# An antibody Fv against C. elegans F40H6.5

## The starting interface

The starting design was an Fv with a heavy chain (HC) and a light chain (LC): VH: QVQLVQSGAEVKKPGASVKVSCKASGYTFTSGYAMAWVRQAPGQGLEWMGLINPYGGSTWYAQKFQGRVTMTRDTSTSTVYMELSSLRSEDTAVYYCARGPDDSSRYIGTNWFDPWGQGTLVTVSS VL: EIVLTQSPDFQSVTPKEKVTITCQASQSIKSYLLWYQQKPDQSPKLLIKYASQSFSGVPSRFSGSGSGTDFTLTINSLEAEDAATYYCQQYYSTYPLTFGGGTKVEIK

Its target was the putative uncharacterized protein F40H6.5 of Caenorhabditis elegans: RMVNFANVMEVGDNITITGHIWQNASESTFNLYVGMDPKYLQSYISIHINMRWATDGIVYNYFWGMWNYQFESYSTRPFSRGLPYVLSVVRGINYYDVYGNGQFIKKFGIIGSVALHQVGAMYGYQQWNIDTVKMN

The predicted pose of the binder on its target:
Amino acid sequence: RMVNFANVMEVGDNITITGHIWQNASESTFNLYVGMDPKYLQSYISIHINMRWATDGIVYNYFWGMWNYQFESYSTRPFSRGLPYVLSVVRGINYYDVYGNGQFIKKFGIIGSVALHQVGAMYGYQQWNIDTVKMN
Amino acid sequence: QVQLVQSGAEVKKPGASVKVSCKASGYTFTSGYAMAWVRQAPGQGLEWMGLINPYGGSTWYAQKFQGRVTMTRDTSTSTVYMELSSLRSEDTAVYYCARGPDDSSRYIGTNWFDPWGQGTLVTVSS
Amino acid sequence: EIVLTQSPDFQSVTPKEKVTITCQASQSIKSYLLWYQQKPDQSPKLLIKYASQSFSGVPSRFSGSGSGTDFTLTINSLEAEDAATYYCQQYYSTYPLTFGGGTKVEIK
């Protein structure tokens, strides 16, 4: 599910998605995109959040014309296949705070060149339903 | 079809600057594709110079070229530019532009350059 | 920065014989390695991604292997058109990306 923001995501803004993880999920992904344009594929990814359901973790990265696989980082996750979830991402000055089911799970640093750019869209896809999207 | 067409060969004296252009066609210039610059001295290997995002104009330069290289773009002509200042004889090389991956790439997948421009020979001699 | 060391610098090889080119990384790059072919006066052409996966249209005589720090490009039976310089490139660490020094292959 793609959402183009009516206003850019400001420092202190929180995006919360809710939904249901498929019983047989292999992978689920949430991205925040750099750009004011309504298209989710046109710009760079400020934070990439990738759930690999064959493991117990979440993989984090960014995309700035290329992936940096050495920069890849990890957390555990409070989510389970076949269950409801709540994912929240809070924008800081040069980081995101990531929450799962109300629990803090990751502080993800934004590199300086990405931090200079406005976030204008999200895309959640693969083997999960996204039922609600709320931005405060 | 995607094409990158570069400006013609140049001869420069030491201490001068050179600005090489790379005109893109066959895709949306401001989409998720970054443009890289890579050089190759005669008989030598490939050396990455840096990267520009045509959407916002943001750049990353390899440390060796910091302070001498400037990359810019003109979205109205779908063109990126690479300018190298304070030229030395060791800057004699073929300079390539190359298109990076799009942002739809899987996390293990796709950090390569395709297509490449035809190359621009810059000769630095007294 | 991640240094890639190719070996040998140069090979002169009889047609139909096997060519082996090595690339060694100064630290683990997992499998994030590319191989390029470059013919005289041409831009580089992609051959192998992810250490061992061929790009579309690459002849089956080209293969890649290895992971971690030690990688190999193999040309099973050399053809005249394979005379070129071959480069490895790592794409594990983007800042900076780095290339091997190249291996020139000629027909004997």

All structures and binding outcomes here were computed, not measured. Numbering is sequential along each chain, and residues without HC or LC belong to the target.

The Fv sat mainly on target residues 63–70. HC CDR3 packed against F63, M66, W67 and Y69, the LC gathered around Y69 and Q70, and HC CDR2 reached a second loop at Q42 and Y44.

## HC CDR2 and the middle of CDR3

The first trial, HC Y55→S, removed a CDR2 ring that rested on Q42. Applied to this binder, it was predicted to be neutral. The pose shifted, and the serine hydrogen-bonded to Y40, perhaps offsetting the lost packing.

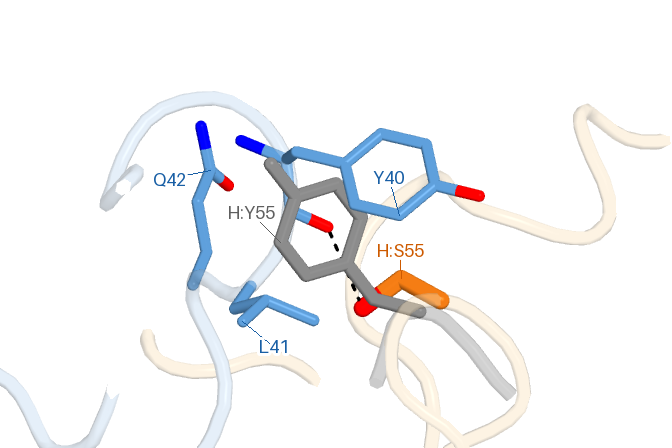
HC Y55→S near Y40, L41 and Q42, with the old binder overlaid on the new pose (old side chain gray, new orange, target blue). Throughout, dashed lines are the polar contacts of just the one model drawn; a bond that most other predictions lack is treated as absent in the text.

HC R106→Q replaced a CDR3 arginine that formed a salt bridge with E27 and a backbone hydrogen bond to Y69. It made predicted binding no different. Glutamine kept that bond, added others to H48 and E72, and packed against W67 and Y69, apparently an even trade.

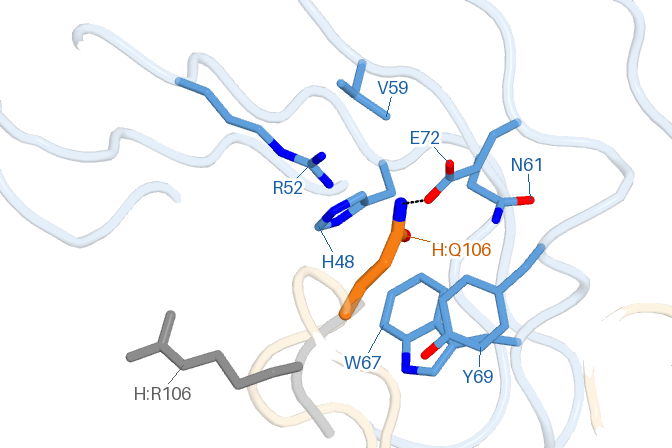
HC R106→Q among H48, W67, Y69 and E72.

HC I108→E put an acid where isoleucine had only grazed Y69. The modeled interface came out better, and this variant became the current lead. Glutamate merely brushed R52 and Y69, so direct contacts did not explain the gain, though attraction to the positive R52 may have contributed.

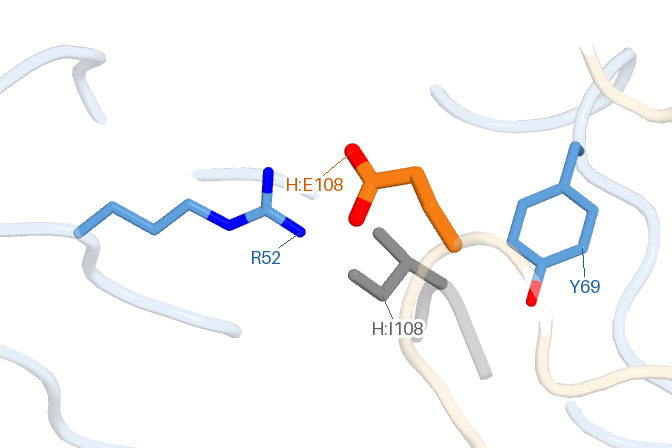
HC I108→E beside R52 and Y69.

## The HC against the Q42 and F63 loops

HC D102→W enlarged a CDR3 residue that had marginal contact with Q42 and F63. Relative to the current lead, it did not alter the predicted association. Tryptophan packed against Q42, Y44, F63 and G65 and bonded to the backbone of L41 and Q42. Contacts lost elsewhere as the pose shifted may have cancelled these gains.

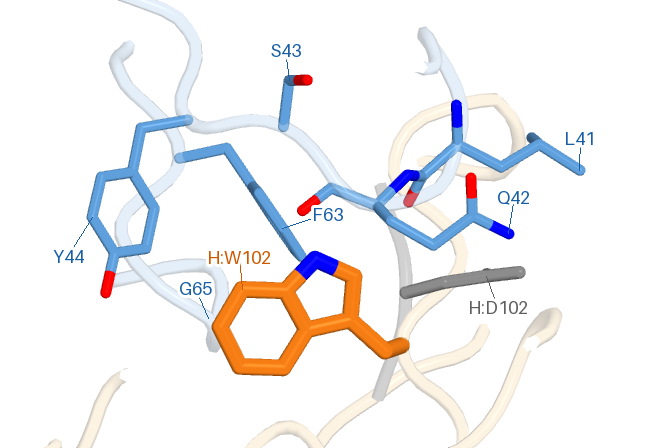
HC D102→W with Q42, Y44, F63 and G65.

HC N111→Y replaced a CDR3 asparagine that lay against M66, W67 and Y69 and hydrogen-bonded to the W67 backbone. The replacement was predicted to be neutral for binding. Tyrosine reproduced those contacts in a shifted pose, suggesting that its extra bulk added little.

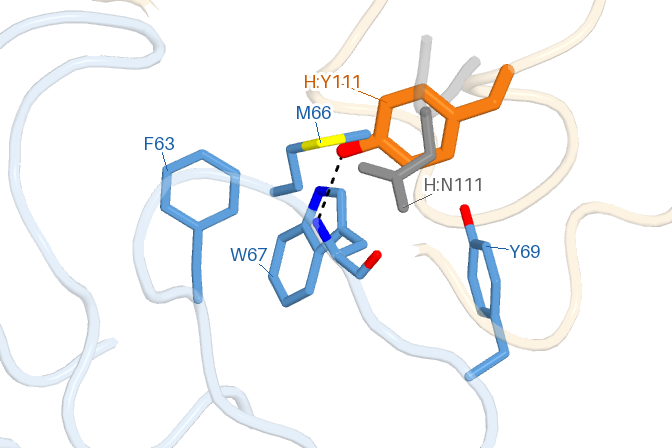
HC N111→Y with M66, W67 and Y69.

HC Y55→F removed the hydroxyl from a ring that, in the current lead, rested on Y40. It made predicted binding weaker. Phenylalanine still met Y40 and also reached S43, so lost packing was no explanation. Since serine had been tolerated earlier, this position may prefer a polar group.

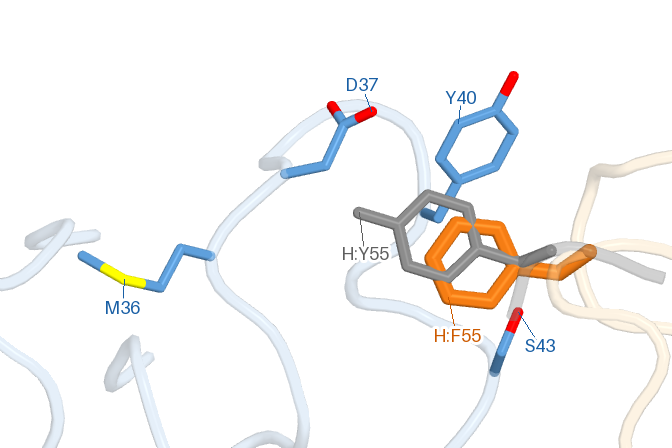
HC Y55→F near Y40 and S43.

HC D102→Y again replaced the aspartate that skimmed Q42 and F63. The computed interface was better than that of the current lead, and the replacement was kept. In a shifted pose, tyrosine packed against Q42, F63 and G65, while HC N53 bonded to Q42 and HC W60 to the W64 backbone. Its single ring may have suited this space better than the bulkier tryptophan.

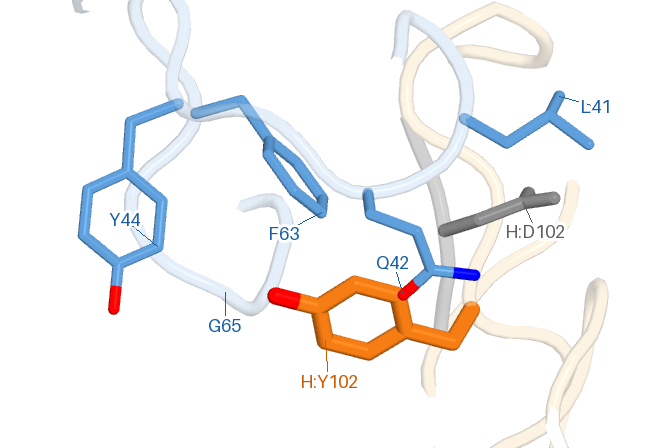
HC D102→Y with Q42, F63 and G65.

## Around Y125, Q42 and E72

HC S105→I/LC Y95→M changed both CDR3 loops. The serine had bonded through its backbone to Y125, and the tyrosine had lain against N68 and F71. Relative to the current lead, the pair left the predicted association unchanged. Isoleucine kept the bond and added packing with Y40, L41, Y123 and Y125, whereas methionine scarcely reached the target. A gain and a loss may have balanced, but neither replacement was tried alone.

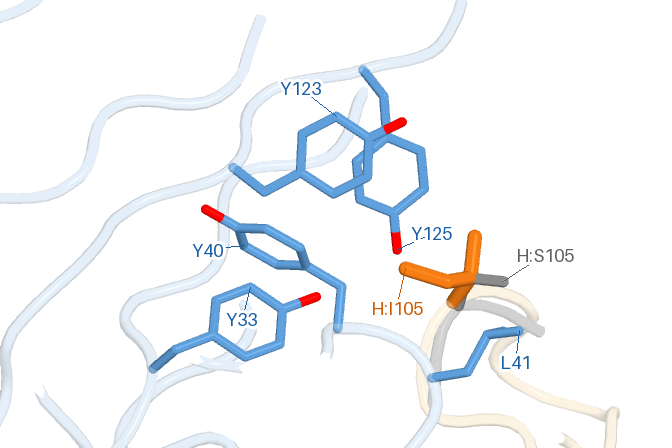
HC S105→I among Y40, L41, Y123 and Y125.

HC N53→T removed the CDR2 amide that hydrogen-bonded to Q42. Applied to this binder, it was predicted to be probably detrimental. Threonine made no stable contact, perhaps because its shorter, branched side chain could not reach.

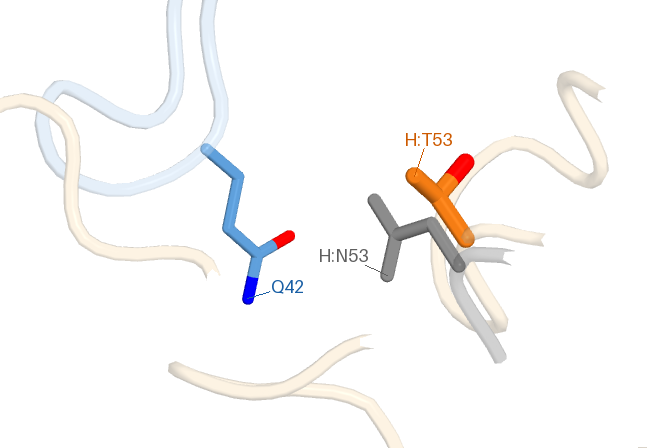
HC N53→T beside Q42.

HC T110→L/LC K30→H replaced a CDR3 threonine resting on W67 and a CDR1 lysine that formed a salt bridge with E72 and a hydrogen bond to Y74. The pair made predicted binding far weaker. No reliable pose emerged, so the new contacts were unknown. Crowding at W67 and loss of the positive charge were both plausible causes.

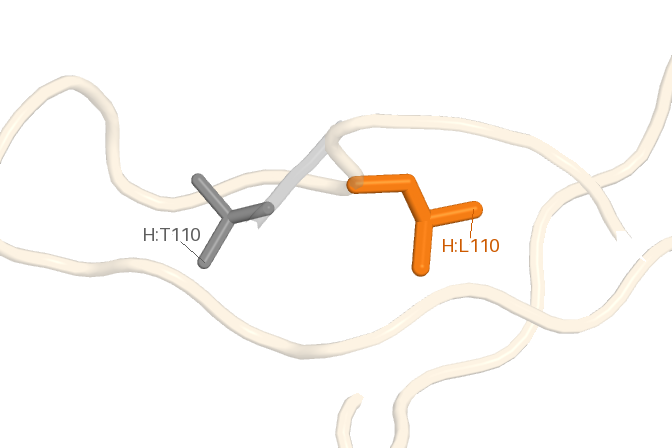
HC T110→L, with the old binder overlaid on the new pose and no target residue near enough to draw.

HC G32→S/LC K30→R changed that same lysine, along with an HC CDR1 glycine that lightly touched Q42. The modeled interface improved, and both replacements were carried forward. Arginine preserved the E72 salt bridge despite lying near the like-charged R52. Serine only grazed L41 and Q42, but neighboring HC S31 gained a backbone hydrogen bond to Q42. That bond may have helped, although neither replacement could be credited separately.

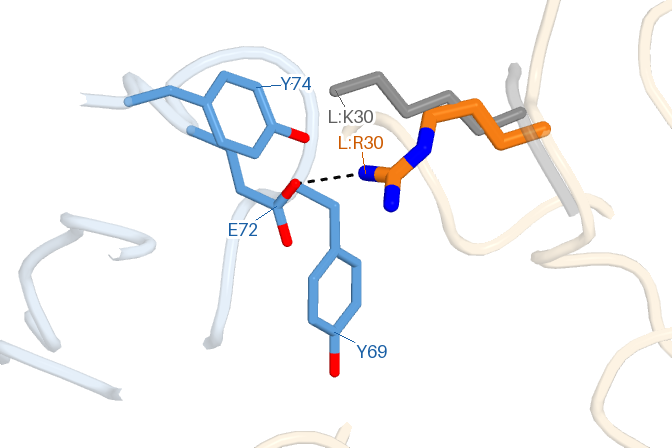
LC K30→R with Y69, E72 and Y74.

## The surface around F63 and G65

HC Y102→S removed the ring lying against Q42, F63 and G65. Relative to the current lead, it greatly weakened the predicted association. Serine hardly reached F63 and W67, and HC S104 lost hydrogen bonds to the Y40 and L41 backbone. The tyrosine probably both filled space and steadied its own loop.

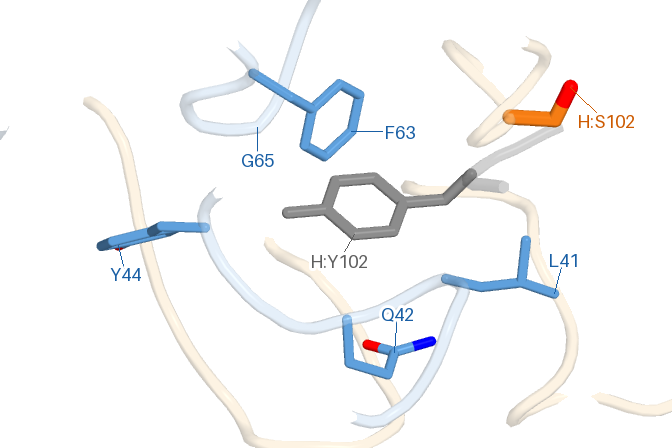
HC Y102→S with Q42, F63 and G65.

HC W60→N shrank a CDR2 residue that covered Y44, W64, G65 and M66 and bonded to the W64 backbone. It was predicted to be neutral for binding. Asparagine retained the hydrogen bond and the M66 contact, suggesting that the rest of the packing was dispensable.

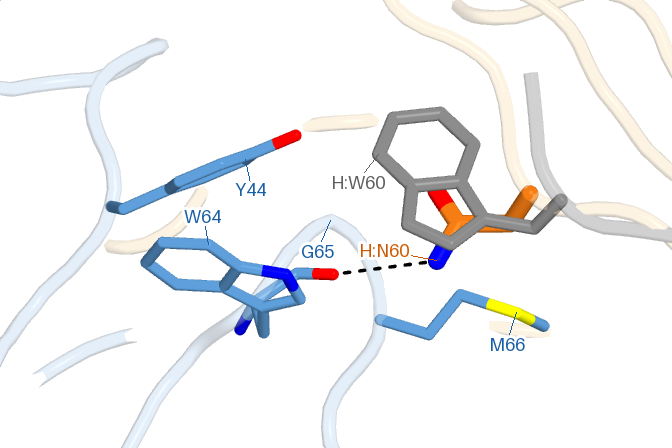
HC W60→N with Y44, W64, G65 and M66.

HC S104→T added a methyl group to a CDR3 serine that touched F63 and bonded to the backbone of Y40 and L41. It made modeled binding weaker. Threonine kept those contacts and added packing with L41 and Q42, but HC S31 and HC R106 lost backbone hydrogen bonds to the target. The branch may have nudged nearby loops, though gains elsewhere left the cause unclear.

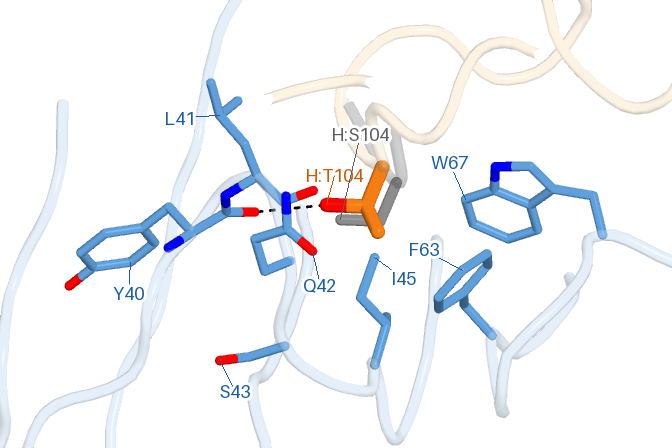
HC S104→T among Y40, L41, Q42 and F63.

## The whole interface

The best design carried HC G32→S/D102→Y/I108→E and LC K30→R: VH: QVQLVQSGAEVKKPGASVKVSCKASGYTFTSSYAMAWVRQAPGQGLEWMGLINPYGGSTWYAQKFQGRVTMTRDTSTSTVYMELSSLRSEDTAVYYCARGPYDSSRYEGTNWFDPWGQGTLVTVSS VL: EIVLTQSPDFQSVTPKEKVTITCQASQSIRSYLLWYQQKPDQSPKLLIKYASQSFSGVPSRFSGSGSGTDFTLTINSLEAEDAATYYCQQYYSTYPLTFGGGTKVEIK

It was predicted to bind far better than the starting design, with moderate confidence in its modeled interface.

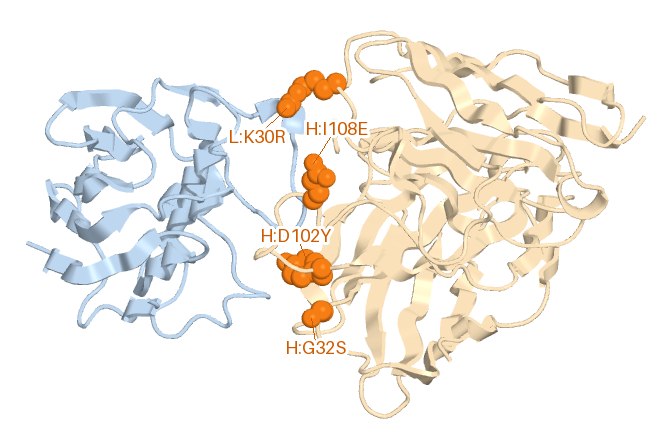
The final complex, with the target pale blue, the binder pale orange and the replaced side chains as orange spheres.

The predictions favored a binder that engaged both target loops and the adjoining helix. LC Y32, Y91 and Y92 and HC Y107 surrounded Y69 with aromatic rings, while HC W48, L51 and W60 covered M66. Between Q42 and F63, HC 102 did best as tyrosine, with a small serine at HC 104 bonding to the target backbone. Glutamate was preferred to isoleucine at HC 108, as was, probably, asparagine to threonine at HC 53. A hydroxyl at HC 55 and a positive charge at LC 30, facing E72, also appeared useful, the latter judged only from paired replacements.

HC 60, 106 and 111 tolerated replacements that preserved their backbone-mediated hydrogen bonds. The predictions argued against shrinking the HC 102 tyrosine to serine, branching HC 104, placing phenylalanine at HC 55, or combining leucine at HC 110 with histidine at LC 30.